# Reading a two-helix binder against a putative pre-16S rRNA nuclease

## The two chains

The target is a putative pre-16S rRNA nuclease from a candidate bacterial phylum, and the sequence shown may be one domain of it.

Target sequence: MKIEKPILAIDYGLKRIGLAISDSKGITSAPLKVITVTKRRKMEGAIDDILLEIETNRVKTIVIGKTNREEWGNSKTSQRTEYFVSELKKRTQLPIIFQDESYSTTRAQNMLLSLGQSSKSSKEKIDMYSAVVILEDFLNSDNKKNEDSN

Starting binder: DDEEEELEFLIFRFIFYRAKLIEALKEIANGGGSPSLIEYLSALKNEFIETKKILIEEIEKMAQ

Predicted starting complex, target first:
Amino acid sequence: MKIEKPILAIDYGLKRIGLAISDSKGITSAPLKVITVTKRRKMEGAIDDILLEIETNRVKTIVIGKTNREEWGNSKTSQRTEYFVSELKKRTQLPIIFQDESYSTTRAQNMLLSLGQSSKSSKEKIDMYSAVVILEDFLNSDNKKNEDSN
Amino acid sequence: DDEEEELEFLIFRFIFYRAKLIEALKEIANGGGSPSLIEYLSALKNEFIETKKILIEEIEKMAQ
């Protein structure tokens, strides 16, 4: 199945949602934004912000990080991610694909260190970089599948 | 301050693309150079140039 581009990657968290975006050809990945989930706006407001980014960047596919360490639905974090996904699906028809992100936070921290950022960099930068890692892994995996098919 | 936050984000994106560009160039220098790596380099270059242009425009606005 051909994956339409550009791709938005989402690293869902309770307080912050990290976003990364591909270029229109799905070749590069870059940090896009961190959305703060507040009590006033709640998840609905965060989804409003995501939908705005989808429209602004002409996103065609959504990738959401999922950890394989716990089965889906077996943890409080997993259940909140499932709820987020169900609410997002009510408001967009874009395809949603899950990408393994078991080590994304550690890899994001290492990337920040390589960029000259301290390990105590703001959580916003870490969240954005975690989303970039998710997207990079997806793009690399998708390219390998296409090569194997051809 | 919204303008300061936008500037910090632009600086962060600029540093991000610069690092990725340097990494890709090192791979080419070490015997890479496949068509896919060259296409990736071209896409990175375009994103880096655009980010730099926007960053410079924002700095110039602040100087006025």
């Amino acid at each position: 199945m051909k994956i339409e581009k550009p791709i938005l990657a989402i690293d869902y968290g309770l307080k912050r949602i990290g976003l990364a975006i591909s270029d229109s050809k799905g070749i590069t990945s870059a940090p896009l934004k961190v959305i703060t989930v507040t009590k006033r706006r709640k998840m609905e407001g965060a989804i409003d912000d995501i939908l705005l980014e989808i429209e602004t960047n002409r996103v065609k596919t959504i990738v959401i990080g999922k950890t394989n360490r716990e089965e889906w639905g077996n943890s409080k974090t997993s259940q909140r991610t499932e709820y987020f996904v169900s609410e997002l699906k009510k408001r967009t028809q874009l395809p949603i694909i899950f990408q393994d992100e078991s080590y994304s936070t550690t890899r994001a921290q290492n990337m920040l260190l390589s960029l000259g950022q301290s390990s105590k960099s703001s959580k916003e930068k870490i969240d954005m970089y975690s989303a970039v890692v998710i997207l990079e892994d997806f793009l690399n995996s998708d390219n390998k599948k296409n090569e194997d098919s051809n | 301050d919204d303008e300061e936050e936008e500037l910090e984000f632009l600086i962060f994106r600029f540093i991000f693309y610069r690092a990725k560009l340097i990494e890709a160039l090192k791979e080419i220098a070490n015997g890479g150079g496949s068509p896919s790596l060259i296409e990736y380099l071209s896409a990175l270059k375009n994103e880096f140039i655009e980010t730099k242009k926007i960053l410079i425009e924002e700095i110039e606005k602040m100087a006025q």

All structures and binding effects described here come from computation, not from experiment, so whether any of these designs really binds is unknown.

## The target site

The site on the target mixes greasy and charged surface. Ala30, Pro31, Leu32 and Val34 lie on strands, while Met111, Leu115, Met128, Tyr129 and Val132 lie on helices. Around them sit charged residues: Lys33, Lys125, Glu53, Glu136 and, in a loop, Asp23. Ile27 and Thr28 belong to that loop region too. The binder is a small protein with two helices, called helix 1 and helix 2 below.

## The latter half of helix 1

The first candidate carries p.Ala19Arg, which swaps a tiny side chain on helix 1 for a long, positively charged one. Does the extra reach help?

Result: the mutation is predicted to be strongly advantageous, and it is carried forward. The starting design gives no trustworthy modelled arrangement, so there are no old contacts to compare. With Arg19 a reliable one appears, in which this side chain rests against the target's Leu115. Its greater length probably allows that contact, though one contact hardly explains so large a gain.

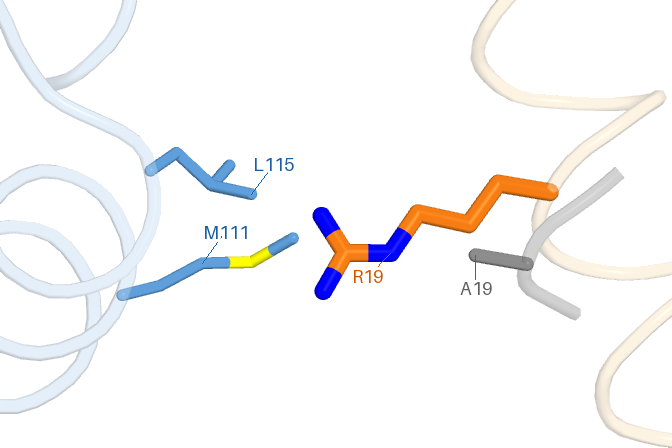
Close-up of p.Ala19Arg near the target's Met111 and Leu115, with the old side chain in gray, the new one in orange and the target's residues in blue. The close-ups each come from a single predicted structure, whose polar contacts are dashed; the description keeps to bonds found in a majority of the models.

## Where both helices face the target

What happens when p.Phe9Tyr, which adds a hydroxyl to an aromatic ring on helix 1, is joined by p.Glu47Phe, which replaces an acid on helix 2 with a ring?

Result: predicted binding is greatly reduced, and the best design so far stays as it is. There, Phe9 lies against the target's Lys33, Val34 and Met128, while Glu47 touches Asp23 despite their matching negative charges. The pair leaves no dependable model, so the new contacts cannot be read. Nor can the harm be assigned to either mutation.

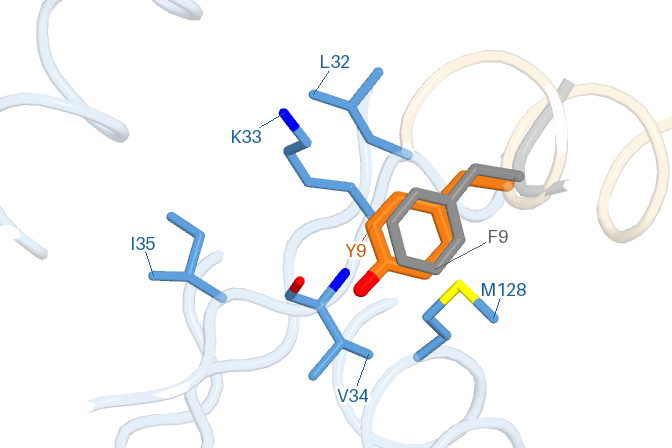
Close-up of p.Phe9Tyr, laid onto the earlier design's pose, with the target's Leu32, Lys33, Val34, Ile35 and Met128.

Next comes p.Tyr40Leu on helix 2. Leucine is still greasy, but it has neither ring nor hydroxyl. Is greasiness enough?

Result: this candidate is predicted to be badly damaged, and the mutation is dropped. In the best design so far, Tyr40 sits against the target's Ile27 and Thr28; with Leu40 the predicted complex is no longer reliable. Losing the broad aromatic ring is a likely reason.

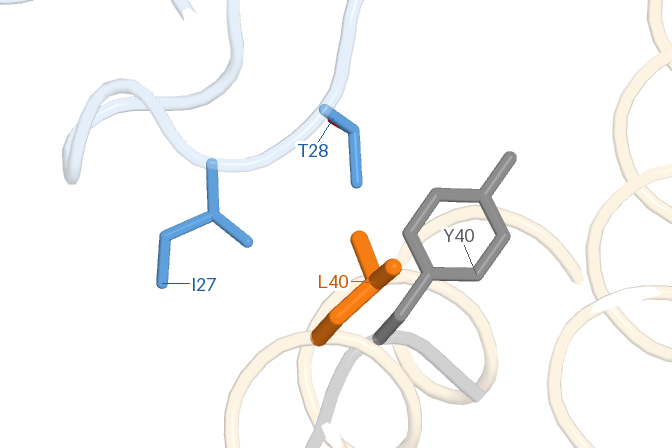
Close-up of p.Tyr40Leu, with the target's Ile27 and Thr28.

Another candidate changes helix 2 twice: p.Glu39Arg reverses a charge, and p.Leu44Ala trims a greasy side chain. Can the helix absorb both?

Result: together they are predicted to be severely damaging, so neither is kept. Beforehand, Glu39 contacts the target's Ile27 and Leu44 contacts Thr28. Afterward no arrangement can be trusted. The smaller Ala44 may fill its place poorly, but this pairing cannot separate that effect from the charge reversal.

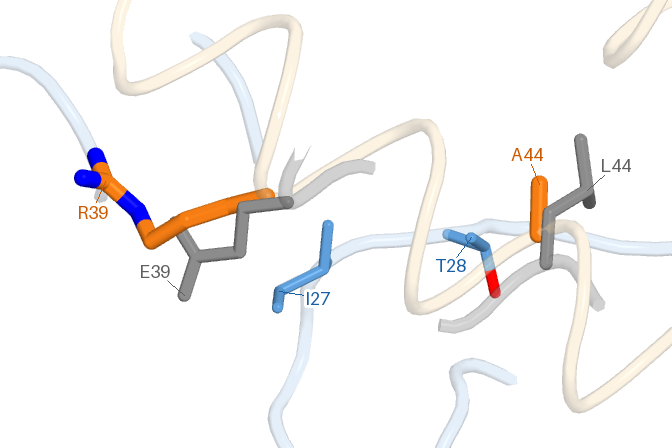
Close-up of p.Glu39Arg and p.Leu44Ala, with the target's Ile27 and Thr28.

On helix 1, p.Arg13Lys exchanges one long, positive side chain for another. Is positive charge all this position supplies?

Result: apparently not, since predicted binding falls sharply and Arg13 is retained. The arginine side chain lies along the target's Ala30 and Leu32 and hydrogen-bonds to the backbone of Pro31 and Leu32. The lysine version has no reliable model. Arginine offers more hydrogen-bonding groups than lysine, which may be why an equal charge does not replace it.

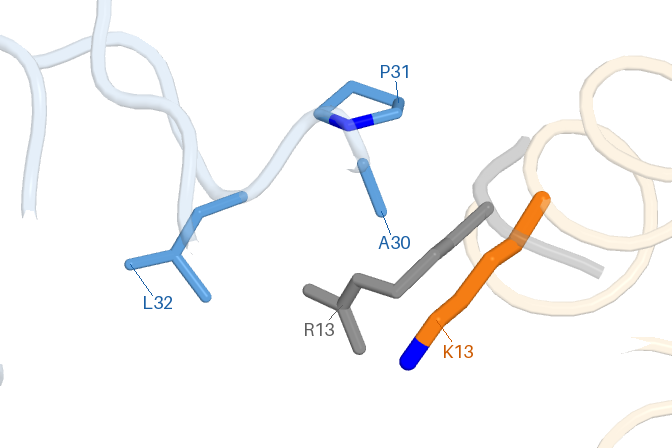
Close-up of p.Arg13Lys, with the target's Ala30, Pro31 and Leu32.

Also on helix 1, p.Phe16Leu keeps a greasy side chain but removes its ring. Will the smaller shape do?

Result: the mutation is predicted to be highly damaging, and Phe16 remains. This phenylalanine nestles among the target's Ser29, Ala30, Pro31, Tyr129 and Val132. Once it becomes leucine, the model offers no arrangement worth interpreting. The likely problem is lost aromatic bulk, as both side chains are greasy.

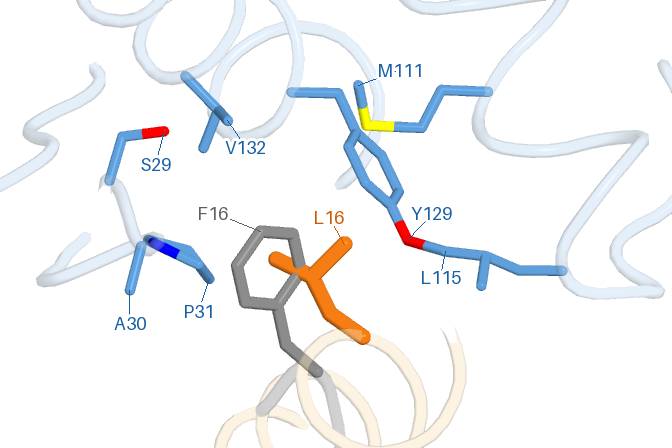
Close-up of p.Phe16Leu, with the target's Ser29, Ala30, Pro31, Met111, Leu115, Tyr129 and Val132.

A further helix 2 candidate combines p.Glu47Gln, which removes a negative charge, with p.Ile49Glu, which puts one in place of a greasy side chain. What does this exchange do?

Result: predicted binding drops steeply, and both mutations are set aside. In the best design so far, Glu47 is near the like-charged Asp23 of the target, whereas Ile49 has no lasting target contact. The changed binder has no reliable complex to examine. Easing the repulsion at 47 would seem helpful, so the charge at 49 is the more suspect change, but the two are not tested apart here.

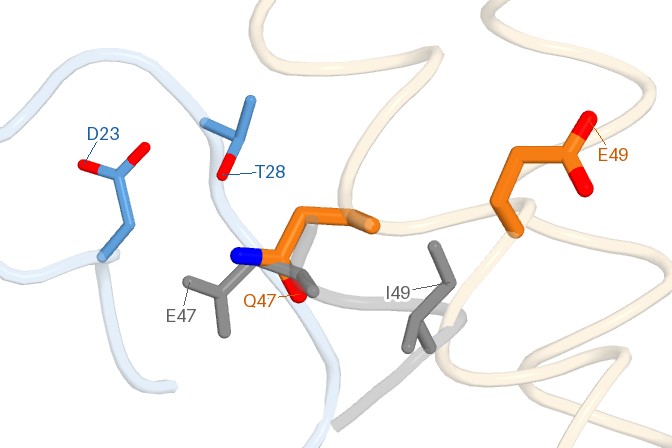
Close-up of p.Glu47Gln and p.Ile49Glu, with the target's Asp23 and Thr28.

## The middle of helix 1

At position 12, p.Phe12Trp turns a large aromatic side chain into a still larger one. Does more surface mean more binding?

Result: predicted binding is essentially unchanged, so Phe12 stays. Both residues rest on the target's Lys125 and Met128, and the tryptophan also reaches Gln117. That added contact brings no clear predicted benefit.

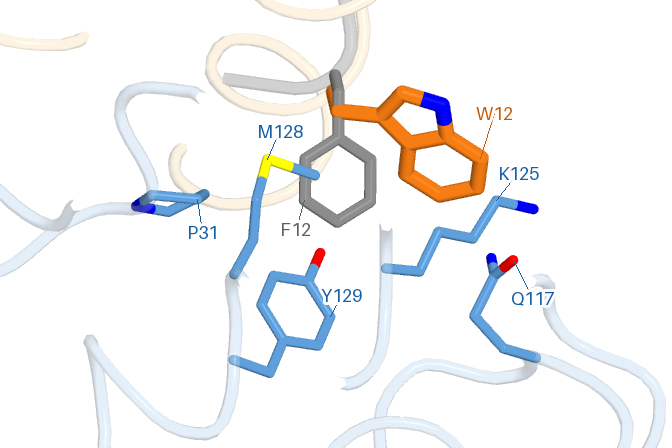
Close-up of p.Phe12Trp, with the target's Pro31, Gln117, Lys125, Met128 and Tyr129.

The same position can go the other way: p.Phe12Val replaces the ring with a compact, branched side chain. Is this too small?

Result: on the contrary, the mutation is predicted to be advantageous, and Val12 joins Arg19 in the best design so far. Valine keeps the contacts with the target's Lys125 and Met128 and adds Pro31 and Tyr129. Elsewhere, the binder's Glu5 no longer sits close to the like-charged Glu124 of the target. A smaller side chain may simply let the surfaces settle closer together.

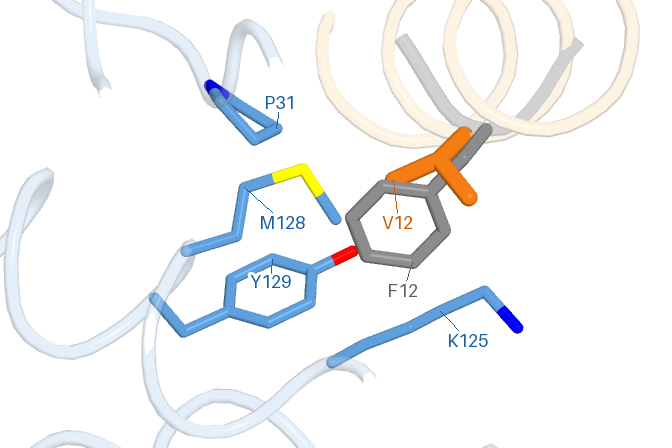
Close-up of p.Phe12Val, with the target's Pro31, Lys125, Met128 and Tyr129.

## Charged positions on the two helices

Helix 1 also carries Lys20, and p.Lys20Arg preserves its positive charge while changing its shape. Does the swap matter here?

Result: it is predicted to be tolerated, with no gain to justify keeping it. Lysine and arginine alike form a salt bridge with the target's Glu136, which suggests that charge counts for more than the exact side chain. The binder's Glu5 does return to the neighborhood of the target's Glu124, an unfavorable pairing on paper that leaves the overall prediction level.

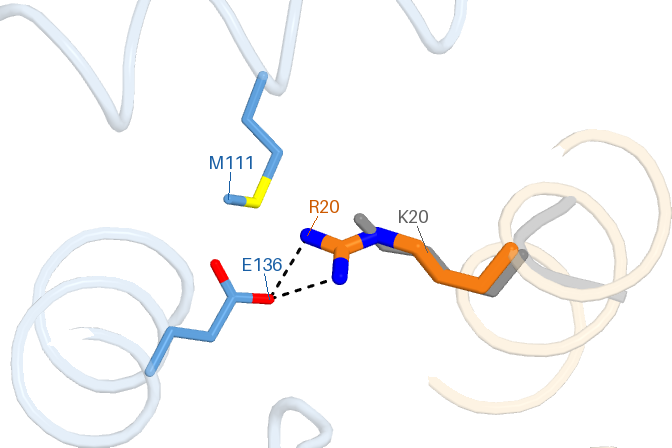
Close-up of p.Lys20Arg, with the target's Met111 and Glu136.

On helix 2, p.Lys52Arg makes the same kind of exchange. Does it behave the same way?

Result: predicted binding is again about level, and Lys52 is kept. Neither side chain makes a steady contact with the target, so a muted effect is unsurprising.

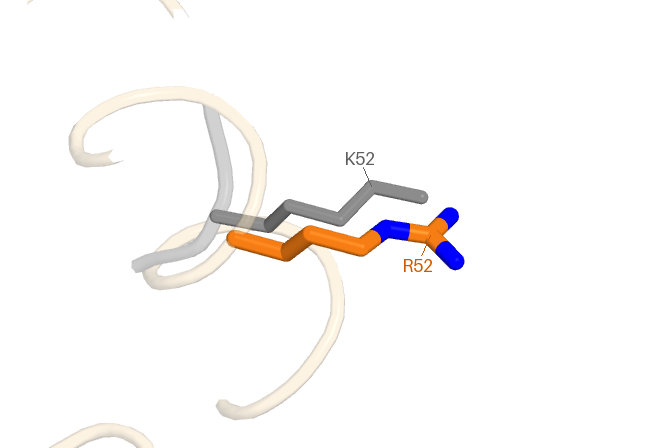
Close-up of p.Lys52Arg, with no target residue near enough to be drawn.

## Helix 1 from end to end

Now p.Phe9Tyr appears alone, in a binder that already has Arg19 and Val12. What does one added hydroxyl do?

Result: the mutation is predicted to be tolerated, though it does not replace Phe9. Tyr9 stays against the target's Lys33 and Met128, and its side chain gains a hydrogen bond to the backbone of Val34. Meanwhile the binder's Val12 loses its contact with Met128, so gain and loss may roughly cancel. The earlier failure with p.Glu47Phe now points toward position 47, but cautiously, because position 12 has changed in between.

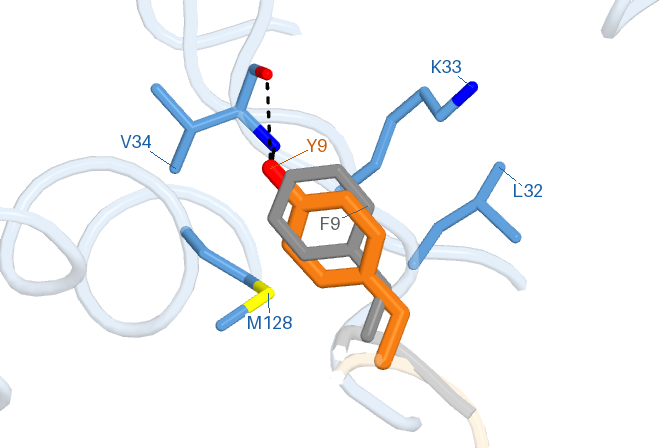
Close-up of p.Phe9Tyr, with the target's Leu32, Lys33, Val34 and Met128.

Back at position 19, p.Arg19Val removes the charge and much of the length. Is either essential?

Result: predicted binding holds steady, and Arg19 stays in place. Valine still touches the target's Leu115, as arginine does. A greasy contact there seems sufficient to hold the prediction level.

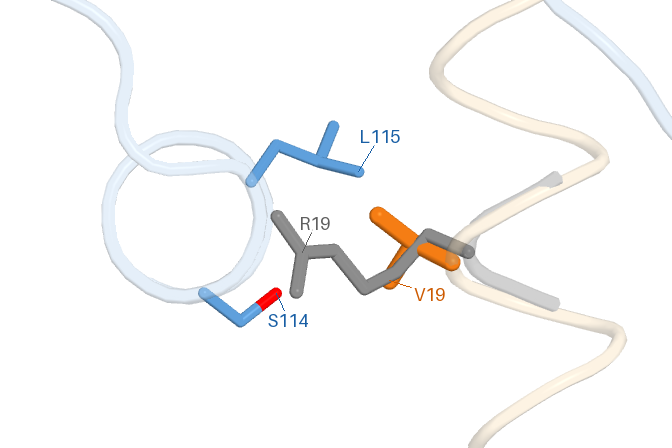
Close-up of p.Arg19Val, with the target's Ser114 and Leu115.

What if the charge remains but the side chain changes, as in p.Arg19Lys?

Result: this too is predicted to be neutral, and the best design so far is not altered. Lys19 also lies against the target's Leu115. Its flexible carbon chain can plausibly supply the same greasy contact.

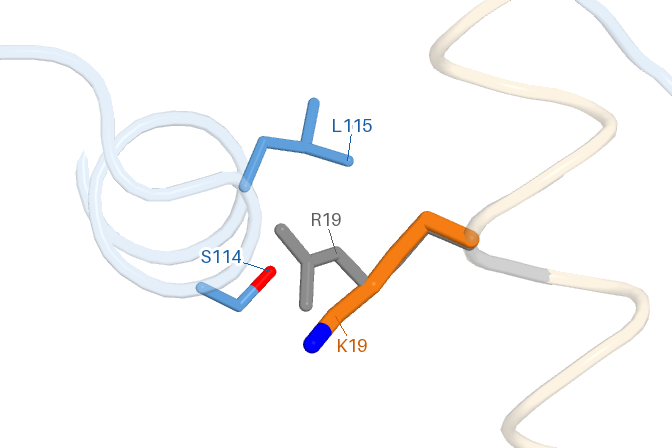
Close-up of p.Arg19Lys, with the target's Ser114 and Leu115.

## The loop side and the helix side of the site

Position 44 on helix 2 returns with p.Leu44Gly, which removes the side chain almost entirely. Does the helix need anything there?

Result: it seems so, as the mutation is predicted to be severely damaging and Leu44 is retained. Leucine touches the target's Thr28, while the glycine version gives no reliable complex. Glycine removes the greasy contact and also tends to loosen a helix, and either could contribute.

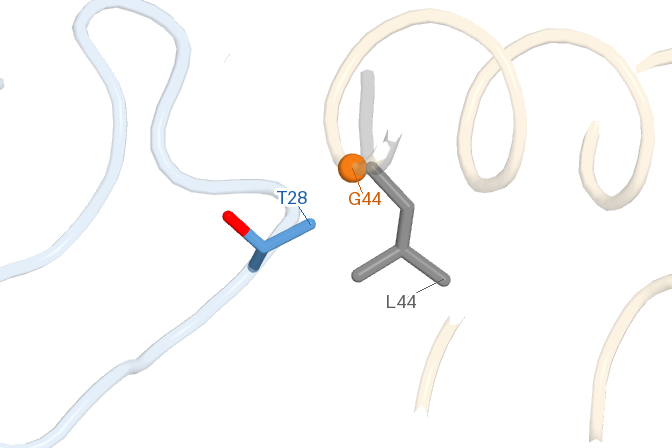
Close-up of p.Leu44Gly, with the target's Thr28.

With Val12 now beside it on helix 1, can position 16 accept p.Phe16Leu?

Result: predicted binding again collapses, and Phe16 stays. In this background the phenylalanine touches the target's Leu115 as well as Ser29, Ala30, Pro31, Tyr129 and Val132. Leucine once more leaves no dependable arrangement, consistent with a need for aromatic bulk.

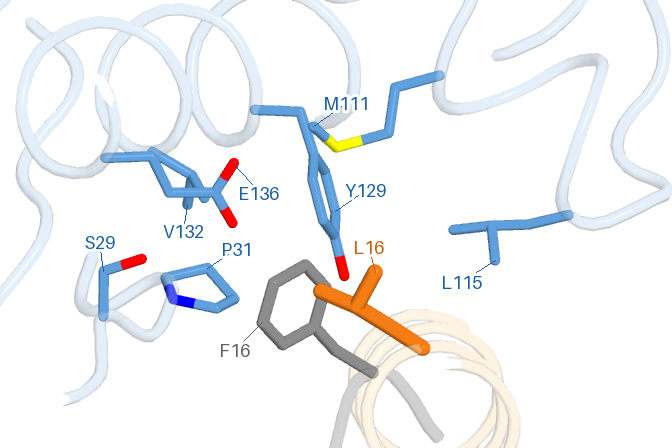
Close-up of p.Phe16Leu in the Val12 background, with the target's Ser29, Pro31, Met111, Leu115, Tyr129, Val132 and Glu136.

Toward the end of helix 2, p.Glu60Ala deletes a negative charge. Does the target notice?

Result: hardly at all; the mutation is predicted to be tolerated, and Glu60 is kept. Neither residue has a steady contact with the target, which fits the flat outcome.

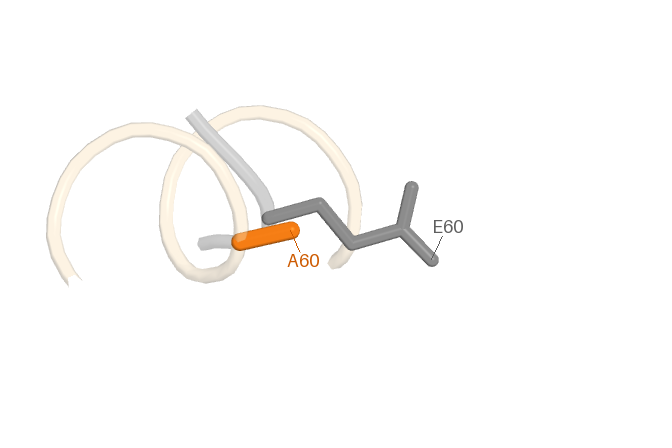
Close-up of p.Glu60Ala, with no target residue near enough to be drawn.

One candidate pairs p.Ile15Asp, which places an acid on helix 1, with p.Glu47Gln, which takes one away from helix 2. Where does that leave the balance?

Result: predicted binding is improved, and both mutations are carried forward alongside Arg19 and Val12. Gln47 still touches the target's Asp23, now without the clash of like charges, a plausible source of benefit. Asp15 comes only marginally near Gln117 and Lys125, where Ile15 had no steady contact. Elsewhere, the binder's Arg19 gains contact with Gln117 and a side-chain hydrogen bond to the backbone of Gly116, and Lys20 now touches Leu115. The mutations arrive together, so neither can claim the gain.

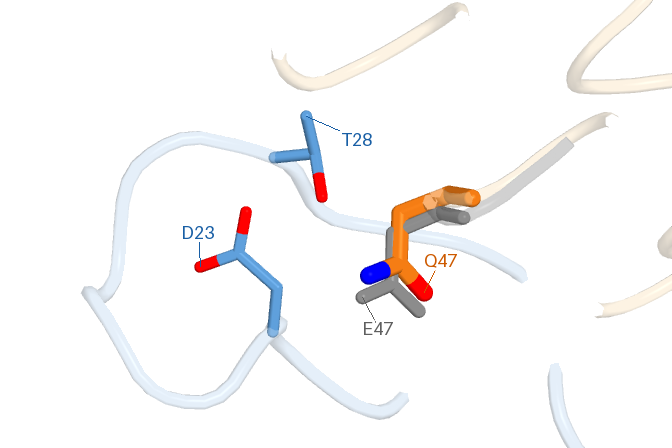
Close-up of p.Glu47Gln, with the target's Asp23 and Thr28.

In this updated binder, does p.Phe16Leu on helix 1 fare any differently?

Result: no, it is still predicted to be strongly damaging, and Phe16 is kept. The aromatic side chain has the same surroundings as before, from the target's Ser29, Ala30 and Pro31 across to Leu115, Tyr129 and Val132. The leucine version again lacks a trustworthy model, so the preference for the ring persists across changing backgrounds.

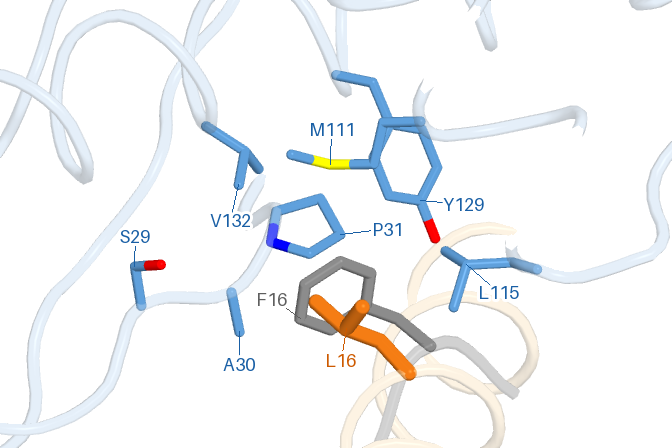
Close-up of p.Phe16Leu in the updated binder, with the target's Ser29, Ala30, Pro31, Met111, Leu115, Tyr129 and Val132.

## The assembled interface

The overall best design combines p.Phe12Val, p.Ile15Asp, p.Ala19Arg and p.Glu47Gln, and its predicted binding is far better than that of the start.

Final binder: DDEEEELEFLIVRFDFYRRKLIEALKEIANGGGSPSLIEYLSALKNQFIETKKILIEEIEKMAQ

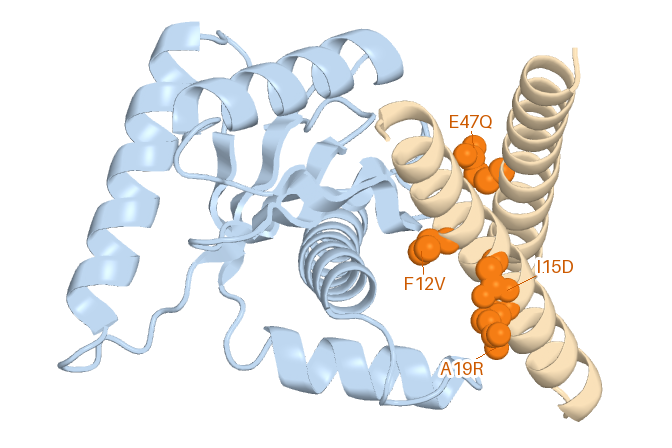
The whole final complex, with the target in pale blue, the binder in pale orange and the side chains that differ from the start as orange spheres.

## What this target wants from a binder

The predictions favor a helix 1 that presents a greasy face with charges at its edges. Position 16 is the clearest case: it wants phenylalanine, and leucine fails in every background tried. Position 9 accepts phenylalanine or tyrosine in the Val12 background. Position 12 favors compact valine over phenylalanine, while tryptophan is no better than phenylalanine. Position 13 favors arginine over lysine, although that swap is tested only before Val12 arrives. Position 19 works with arginine, lysine or valine against the target's Leu115, and position 20 needs a positive charge to pair with Glu136, as far as the lysine and arginine versions show.

On helix 2, the predictions favor tyrosine at 40 and leucine at 44, facing the target's Ile27 and Thr28. Glycine at 44 is damaging by itself; alanine there is tested only alongside p.Glu39Arg, so its own effect is unsettled. Near Asp23, a neutral, polar glutamine at 47 looks sensible, but its support comes from a joint change with p.Ile15Asp. The failures that include p.Glu47Phe and p.Ile49Glu make both worth avoiding, without proving either at fault.

Positions 52 and 60, which lack steady target contacts, show little predicted effect and offer freedom to adjust other properties. Other modelled contacts, such as the salt bridge between the binder's Glu6 and the target's Lys33, are never tested by mutation, so their importance remains open.